Changes to a nanobody against a LysR family transcriptional regulator

The target is a LysR family transcriptional regulator from Gammaproteobacteria, possibly a single domain of it.

Target sequence: MELAQPKMVRAVAQTGSVAQAALQLHCVPSNITTRIKQLESELGTPLFIRAGRGLAISAAGEIFLDYCERILG

Starting nanobody, numbered sequentially from its first residue: QVQLQESGGGLVQAGGSLRVSCAASGRTISTYTMAWFRQAPGKEREFLAAMTYDGGTRYGDSVRGRFTISRDYAKNSVDLQLDGLRPEDTAVYYCAAQYYGPASGTEEYYRYWGQGTQVTVSS

Predicted starting complex, target first:
């Protein structure tokens, strides 16, 4: 698991938007989408669900970030 | 896994004030966006206010200027101060939460919900 992947998940969670997360992280949205999809495949579960016109972090995504926050401090 | 419990509902005269509180347990509210909704009989659930994990606020248009959202990290709670109450404010008031995220007025955004507290405003 690369250090960039938790930051990408957090940015999407905080903004509700891959586009806004990409602006925040100074990268292109496809980079975030690709990395998150790769992580979801490795974990076997979605980290985000649709909520209205945006994205909400899933229960699994919440667990993932909470774990990362405790380790990375 | 945050658990939410509302309190502070009751009967109040028109023009009066009431404070409803949402106590969170299982997790600190510091990483949650917290919101208040209400539902009157026969009506859809209505967005009232939200406070993001980092302190931003958003208010529904119908309650702007009358209701104030606040939080208390020591009590791990989010409160809604209800001022200038009218009979049409009679409803069940619900607390909701989502890990991180923007202040959303859409109920489907929030994963965690309390059971609600009844506020009744008499004329």
């Amino acid at each position: 698991m690369e250090l960039a992947q938790p930051k990408m998940v957090r940015a999407v969670a905080q903004t509700g938007s891959v586009a806004q997360a990409a602006l925040q992280l100074h990268c292109v949205p496809s980079n975030i989408t690709t990395r998150i999809k790769q992580l979801e495949s490795e974990l076997g579960t979605p980290l985000f669900i649709r909520a209205g016109r945006g994205l909400a972090i899933s229960a699994a995504g919440e667990i993932f970030l909470d774990y990362c926050e405790r380790i990375l401090g | 896994q945050v658990q939410l419990q509302e309190s502070g509902g009751g009967l109040v005269q028109a023009g009066g004030s009431l404070r409803v509180s949402c106590a969170a347990s299982g997790r600190t509210i510091s990483t949650y966006t917290m919101a208040w909704f209400r539902q009157a009989p026969g009506k859809e659930r209505e967005f009232l206010a939200a406070m993001t994990y980092d302190g931003g606020t958003r208010y529904g248009d119908s309650v702007r200027g009358r209701f104030t959202i606040s939080r208390d990290y020591a009590k791990n709670s989010v409160d809604l101060q209800l001022d200038g109450l009218r009979p049409e404010d009679t409803a069940v008031y619900y607390c909701a939460a989502q890990y991180y995220g923007p202040a959303s007025g859409t109920e489907e955004y929030y994963r965690y919900w309390g059971q609600g507290t009844q506020v009744t405003v008499s004329s």

Nobody has measured binding here; every structure and every effect described below comes from a structure prediction model.

Mutant 1. The Y53W, E108P, Y109F, R111Y variant's affinity for the target is estimated to be higher than that of the starting nanobody, so it becomes the incumbent. W53, in CDR2, rests on the target's Q14 as Y53 did. The rest are in CDR3. P108 only grazes A51, like E108, and F109 still covers A51 and A56, where losing a polar hydroxyl probably costs little. R111 gives up most: its side-chain hydrogen bond to the backbone of I57, its salt bridge with E62 and its contact with S58, leaving Y111 against A59. The gain belongs to the set, not to any one change.

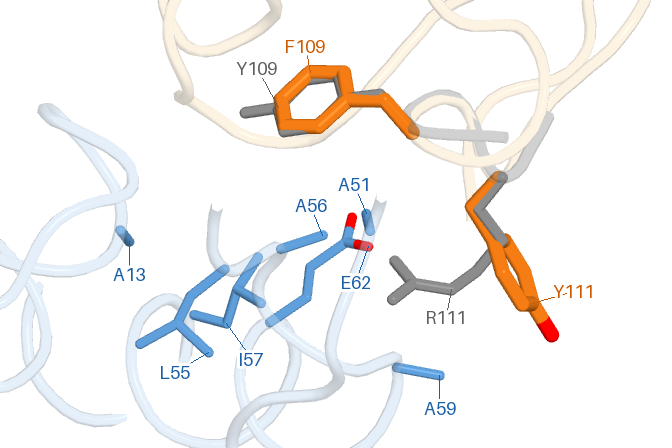
Y109F and R111Y with target residues A13, A51, L55, A56, I57, A59 and E62; the old side chains are gray, the new ones orange and the target's residues blue. In every panel, a dashed line is a polar contact in that particular model; the text goes by what most predictions agree on, which may be fewer bonds.

Mutant 2. Tried T52S, D54Y; binding to the target holds about steady, per model, and the incumbent stays. Both positions are in CDR2, and neither has a lasting contact with the target before or after, which fits the flat result. Nearby, the side chain of W53 gains a hydrogen bond to the backbone of Q14, while Y100 lets go of R10.

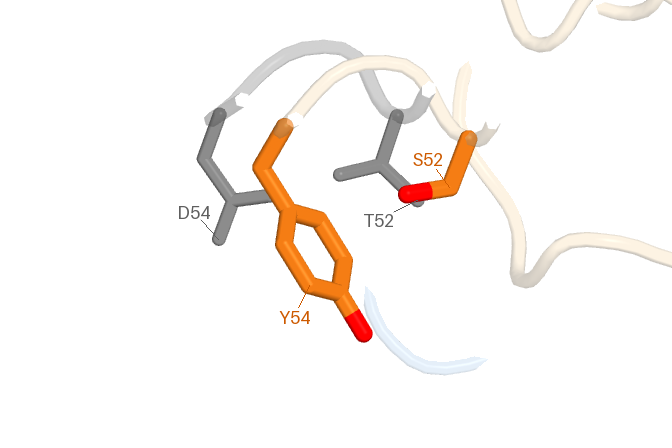
D54Y and T52S, with no target residue close enough to be drawn.

Mutant 3. Annotation for the binder: D54Y, Q98F, P102N is predicted to make it bind the target far worse, so the incumbent stays. In the incumbent, D54 touches nothing on the target, the side chain of Q98 hydrogen-bonds to the backbone of I57, and P102 lightly brushes Q14, T15 and G16. The model cannot place the mutant reliably, so there are no new contacts to compare, and the old ones do not show which change is to blame.

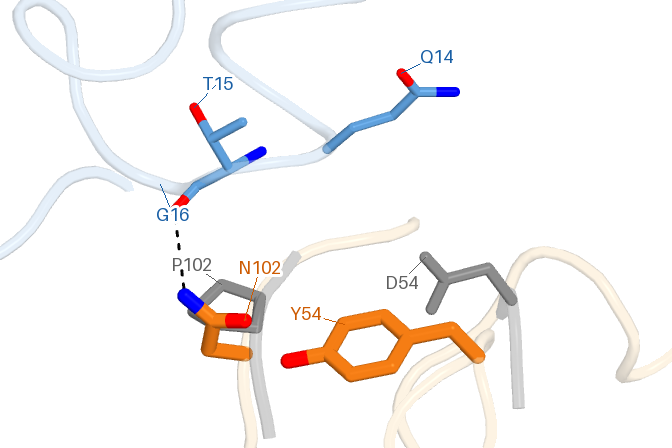
P102N and D54Y with target residues Q14, T15 and G16.

Mutant 4. With T31G, W53Y, Q98V in place, the binder is predicted to underperform the incumbent by a wide margin, and the incumbent stays. T31, in CDR1, has no firm contact to lose. W53 lies against Q14, and Q98 holds the backbone of I57 through its side chain. The mutant's pose is too uncertain to read, so the contacts cannot say which replacement matters.

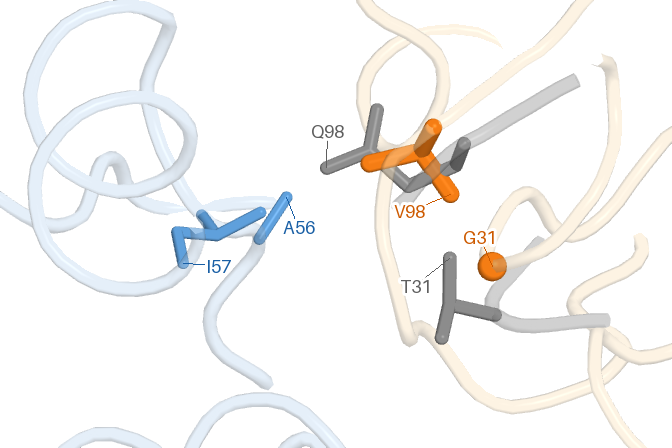
Q98V and T31G with target residues A56 and I57.

Mutant 5. Scoring of T52S, Q98F, P102N against the target places it above the incumbent, by prediction, and it takes over. S52 still touches nothing. F98 exchanges the hydrogen bond to I57 for contact with A56, a plausible match of two nonpolar side chains. The side chain of N102 now hydrogen-bonds to the backbone of T15. Elsewhere, W53 bonds to the backbone of Q14, Y100 bonds to Q14 but loses R10, L65 and its bond to E69, and F109 reaches I49. Q98F and P102N also appear in mutant 3, there beside D54Y, so their value seems to depend on their company.

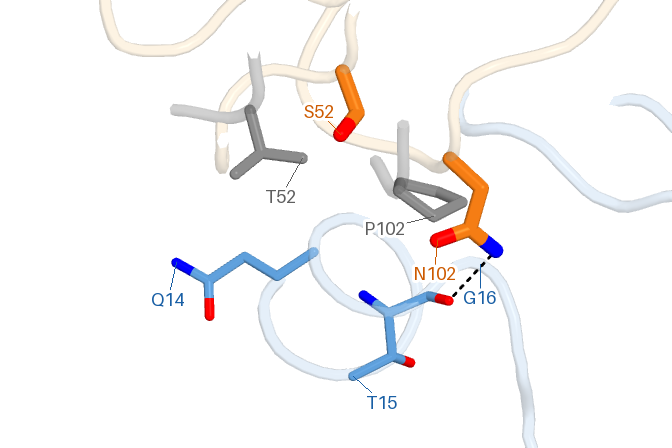
P102N and T52S with target residues Q14, T15 and G16.

Mutant 6. If you make Y99R, Y100S, Y111H in this binder, predicted binding to the target goes down sharply; the incumbent stays. All three tyrosines are in CDR3 and all are busy: Y99 against I57, E62 and L65; Y100 against A13 and Q14, with a hydrogen bond to Q14; Y111 against S58 and A59, with a hydrogen bond to E62. No dependable pose emerges for the mutant. Serine is much smaller than tyrosine, so S100 probably covers A13 and Q14 poorly.

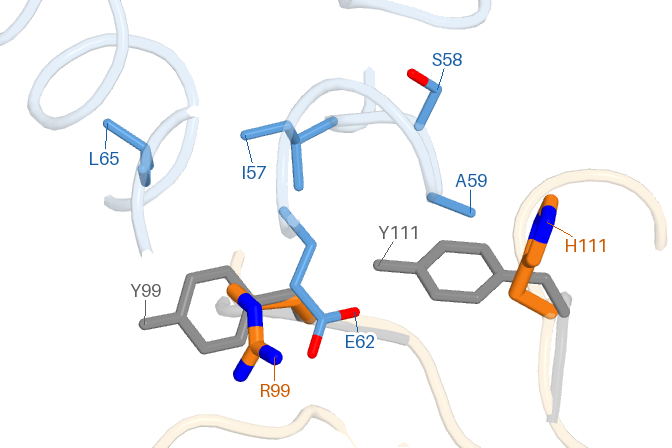
Y111H and Y99R, laid onto the earlier design's pose, with target residues I57, S58, A59, E62 and L65.

Mutant 7. The Y100N, G101S, F109M variant's affinity for the target is estimated to be far lower than that of the incumbent, which stays. Y100 serves A13 and Q14, G101 shares a backbone-to-backbone hydrogen bond with A13, and F109 covers I49, A51, G54, L55 and A56. How the mutant would sit is unclear. Methionine is nonpolar, like phenylalanine, but not aromatic, which may matter at 109; the trio cannot settle it.

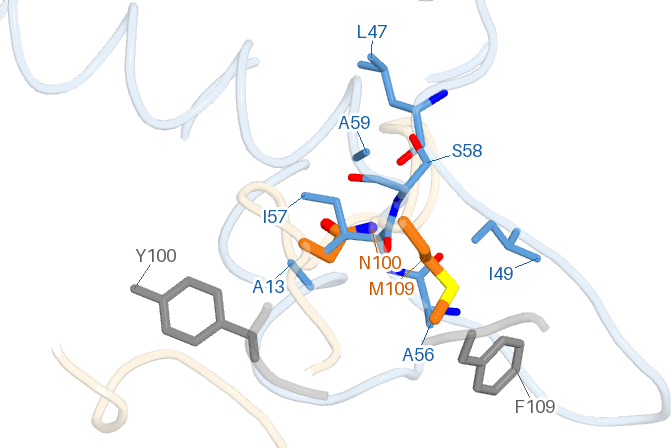
F109M and Y100N, laid onto the earlier design's pose, with target residues A13, L47, I49, A56, I57, S58 and A59.

Mutant 8. Tried Y99K, Y100H, T106R, Y112A; binding to the target drops steeply, per model, and the incumbent stays. Y99 and Y100 hold the contacts described for mutant 6, T106 just skims A51, and Y112 both touches and hydrogen-bonds to E62. The mutant has no trustworthy pose. Alanine's side chain cannot form hydrogen bonds, so A112 likely gives up that link to E62.

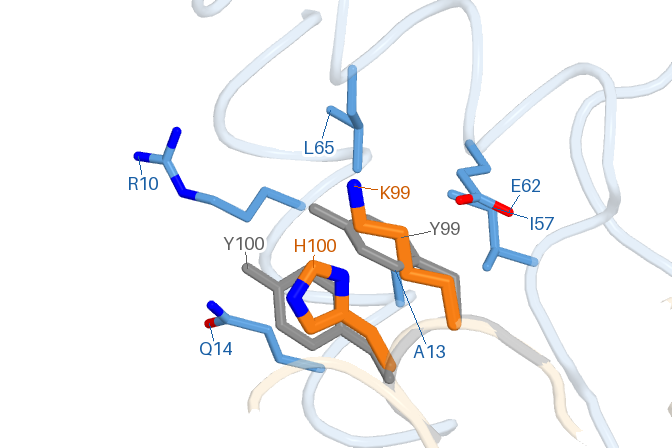
Y100H and Y99K, laid onto the earlier design's pose, with target residues R10, A13, Q14, I57, E62 and L65.

Mutant 9. Annotation for the binder: R27P, Y99F, Y100F, G101S is predicted to make it bind the target much worse, and the incumbent stays. R27, in CDR1, forms a salt bridge with D66. Proline carries no charge, so that pairing is presumably lost. The other three changes fall on CDR3 residues that contact the target, and with no clear pose for the mutant their shares cannot be separated.

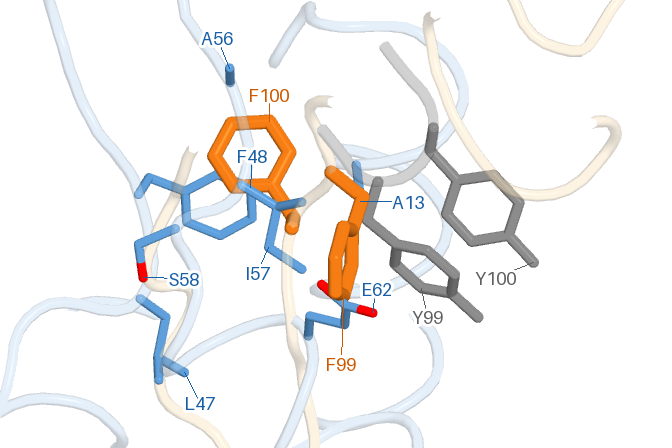
Y100F and Y99F, laid onto the earlier design's pose, with target residues A13, L47, F48, A56, I57, S58 and E62.

Mutant 10. With Y99L, F109N, Y111F in place, the binder is predicted to fall far short of the incumbent, which stays. This time the contacts can be read. L99 leaves I57 but keeps E62 and L65, adds D66, and bonds to E62 through its own backbone. F111 keeps S58 and A59 and touches E62, without the hydrogen bond. N109 loses all five of F109's contacts; a polar side chain is probably a poor match for that largely nonpolar patch. Y100 regains R10, but the hydrogen bonds from W53, Y100 and N102 disappear.

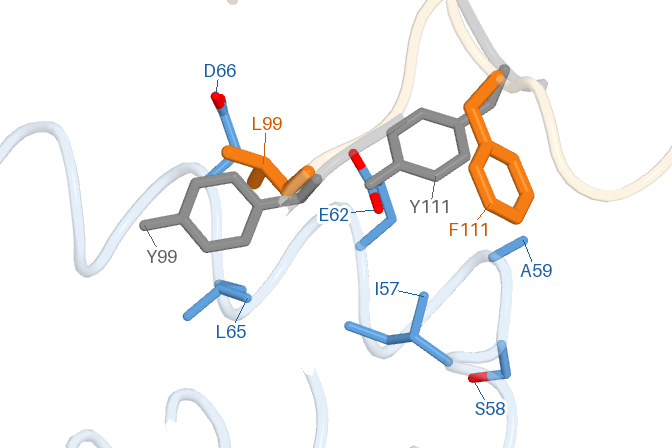
Y111F and Y99L, with the old binder laid onto the new pose, and target residues I57, S58, A59, E62, L65 and D66.

Mutant 11. Scoring of W53Y, P108E, Y111R against the target places it far below the incumbent, by prediction, so the incumbent stays. Each change restores a residue of the starting nanobody. W53 touches Q14 and bonds to its backbone, P108 skims I49, and Y111 serves S58, A59 and E62. The mutant's position is unresolved, so the contacts do not explain why residues that the starting design carried fare so badly here.

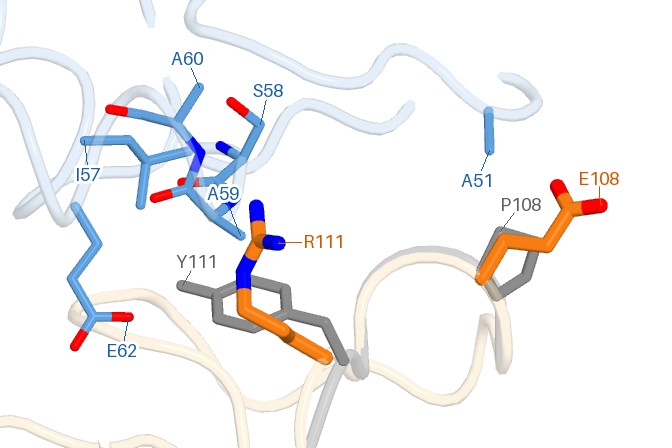
Y111R and P108E, laid onto the earlier design's pose, with target residues A51, I57, S58, A59, A60 and E62.

Mutant 12. If you make P108G, Y111W, Y112E in this binder, predicted binding to the target goes down heavily, and the incumbent stays. P108 has little contact to lose, but Y111 and Y112 both hydrogen-bond to E62. No usable pose results. E112 would bring a negative charge towards the negative E62, so repulsion is a likely contributor, though the tryptophan and glycine are not cleared.

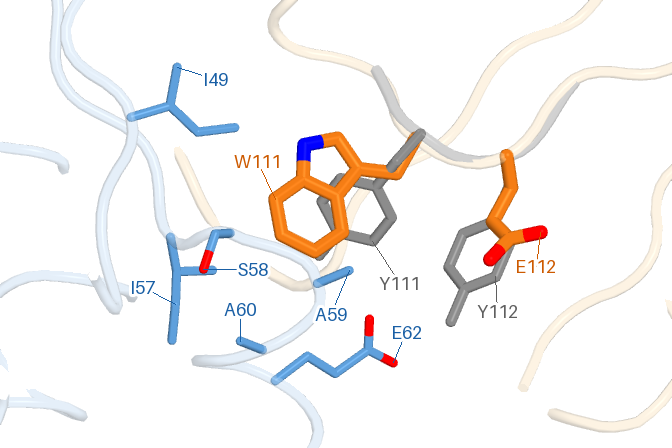
Y111W and Y112E, laid onto the earlier design's pose, with target residues I49, I57, S58, A59, A60 and E62.

Mutant 13. The D54Y, Y112H variant's affinity for the target is estimated to be higher than that of the incumbent, and it takes over. Y54 still has no firm contact. H112 keeps the hydrogen bond to E62 while giving up the broader contact, and Y111 now leans on E62 as well. Histidine is smaller than tyrosine but still polar, which probably lets it keep the bond. The two changes come together, so neither can claim the gain.

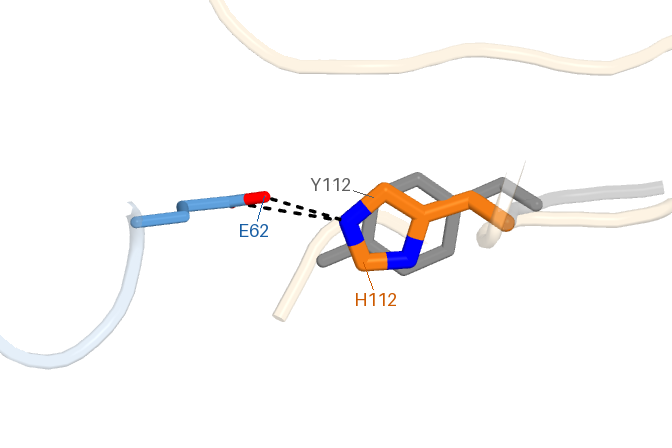
Y112H with target residue E62.

Mutant 14. Tried R27V, Y32Q, Y100F, P108F; binding to the target drops a long way, per model, and the incumbent stays. R27 pairs with D66, Y32 in CDR1 touches and hydrogen-bonds to E62, Y100 serves A13 and Q14, and P108 is marginal. The mutant's pose is not reliable. Valine, like the proline in mutant 9, offers D66 no opposite charge, a probable part of the loss.

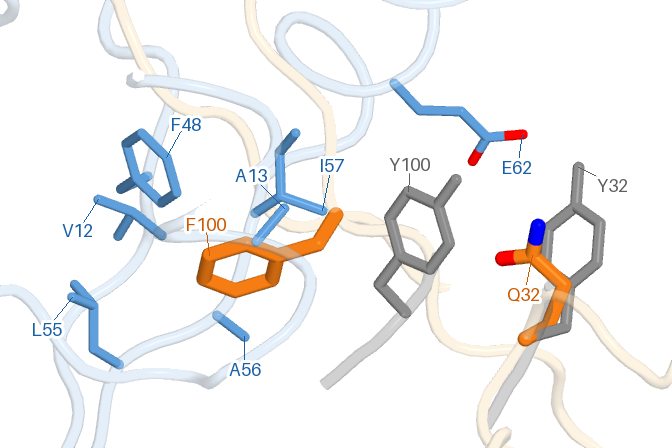
Y100F and Y32Q, laid onto the earlier design's pose, with target residues V12, A13, F48, L55, A56, I57 and E62.

Mutant 15. Annotation for the binder: G101L, P108E is predicted to make it bind the target far worse, so the incumbent stays. G101 meets A13 backbone to backbone, while P108 merely grazes I49. The model gives no firm placement. Leucine is much bulkier than glycine and may crowd the backbone contact, but P108E remains a second suspect.

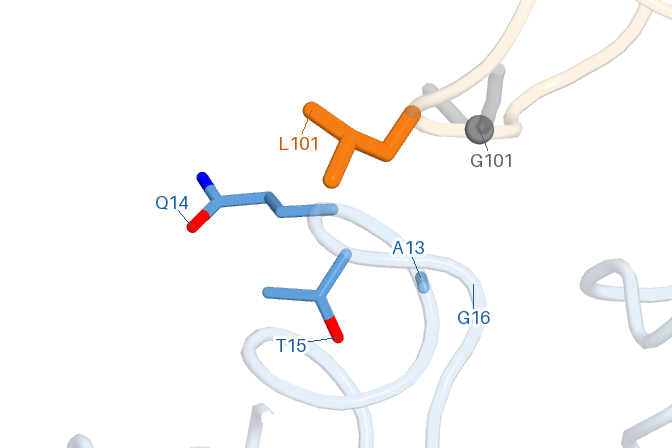
G101L, laid onto the earlier design's pose, with target residues A13, Q14, T15 and G16.

Mutant 16. With W53S, Y100N in place, the binder is predicted to trail the incumbent badly, and the incumbent stays. Both original side chains touch Q14: W53 also bonds to its backbone, and Y100 bonds to Q14 and covers A13. The mutant cannot be placed with confidence. Both replacements are smaller and not aromatic, so they probably leave this area thinly covered.

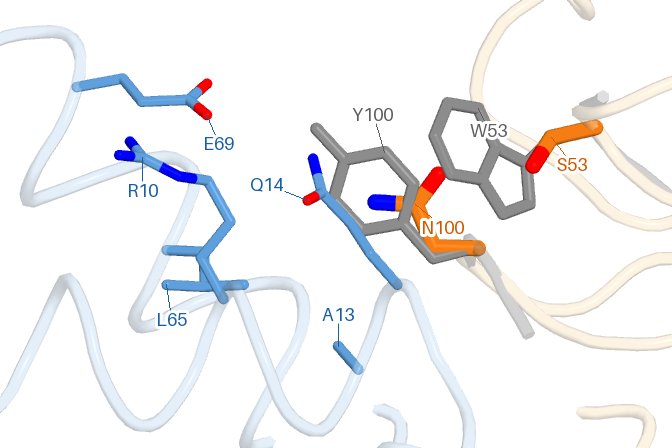
Y100N and W53S, laid onto the earlier design's pose, with target residues R10, A13, Q14, L65 and E69.

Mutant 17. Scoring of Y32D, F98W, Y99R, G101S against the target places it far below the incumbent, by prediction; the incumbent stays. Y32 bonds to E62, F98 touches A56, Y99 covers I57, E62 and L65, and G101 holds the backbone of A13. With the mutant's pose unsettled, blame stays shared. D32 would put a negative charge near E62, which is likely unfavorable.

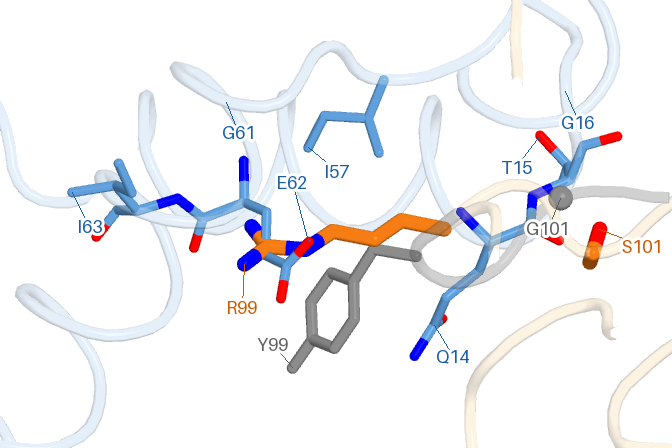
Y99R and G101S, laid onto the earlier design's pose, with target residues Q14, T15, G16, I57, G61, E62 and I63.

Mutant 18. If you make Y32L, Y100L, G101F in this binder, predicted binding to the target goes down by a large amount, and the incumbent stays. Y32 hydrogen-bonds to E62 and Y100 to Q14. Leucine's side chain can form no hydrogen bond, so both links are probably lost. G101F may add its own cost, but the pose is too doubtful to tell.

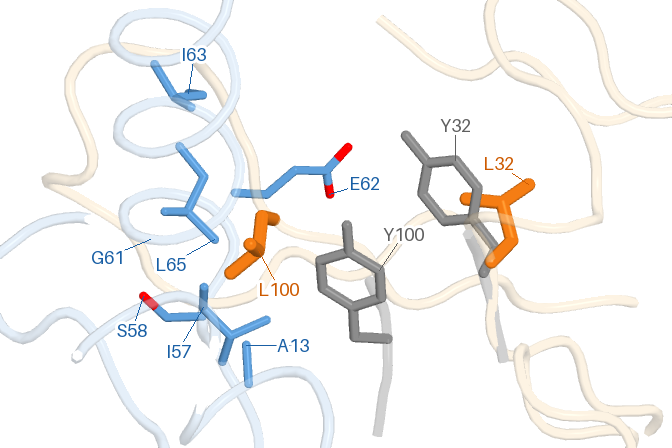
Y100L and Y32L, laid onto the earlier design's pose, with target residues A13, I57, S58, G61, E62, I63 and L65.

Mutant 19. The Y32A, T106R, Y111S variant's affinity for the target is estimated to be far lower than that of the incumbent, which stays. Y32 and Y111 both touch and hydrogen-bond to E62, and Y111 also covers S58 and A59; T106 barely reaches A51. No sound pose is available. Alanine and serine are far smaller than tyrosine, so much of this contact is probably lost.

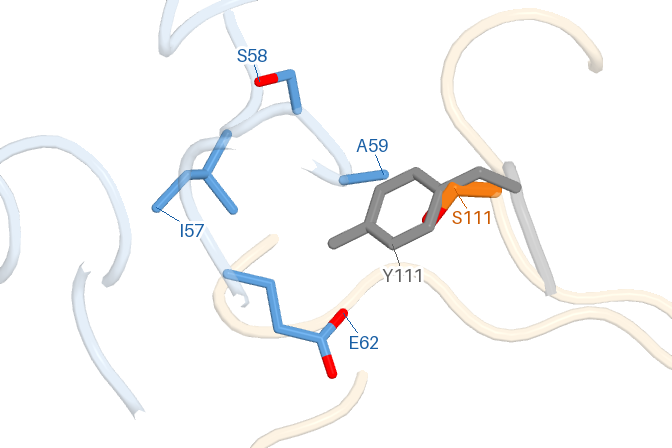
Y111S, laid onto the earlier design's pose, with target residues I57, S58, A59 and E62.

The best design overall is mutant 13, predicted to bind far better than the starting nanobody. It carries T52S, Y53W, D54Y, Q98F, P102N, E108P, Y109F, R111Y and Y112H.

Best design: QVQLQESGGGLVQAGGSLRVSCAASGRTISTYTMAWFRQAPGKEREFLAAMSWYGGTRYGDSVRGRFTISRDYAKNSVDLQLDGLRPEDTAVYYCAAFYYGNASGTEPFYYHWGQGTQVTVSS

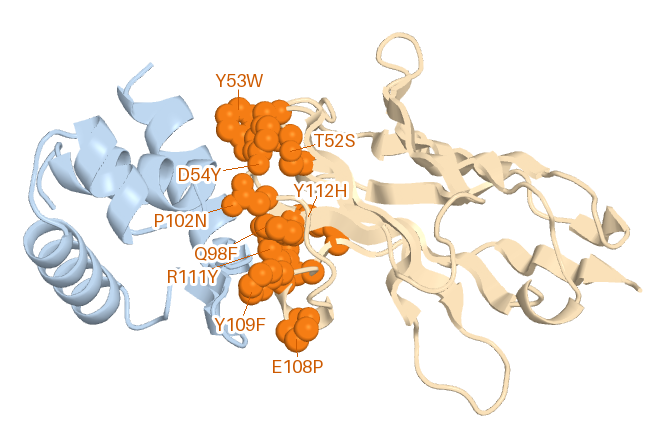
The whole final complex, with the target pale blue, the binder pale orange and the side chains that differ from the start as orange spheres.

What this target wants from a binder, as far as the predictions show, is an aromatic, mostly uncharged CDR3 with support from CDR1 and CDR2. They favor F109 over the target's nonpolar patch of I49, A51, L55 and A56, with F98 beside it on A56. They favor tyrosine at 99, against I57, E62 and L65, and at 100, against A13 and Q14; every replacement tried at either position sits in a far weaker mutant. G101 is best left as glycine, next to A13, and N102 suits the backbone of T15.

E62 is the polar hub. Y32, Y111 and H112 all hydrogen-bond to it, so those positions call for side chains that can do the same, and acidic ones look risky. R27 should keep its positive charge for D66. W53 serves Q14 best as a large aromatic. Positions 52 and 54 touch nothing and tolerate change, though D54Y appears in good, neutral and poor company.

The predictions advise against small or charged replacements for the CDR3 tyrosines at 99 and 100, a polar residue at 109, and changing several contact residues at once. Nearly all the failures combine changes, so these are leanings about positions, not verdicts on single residues.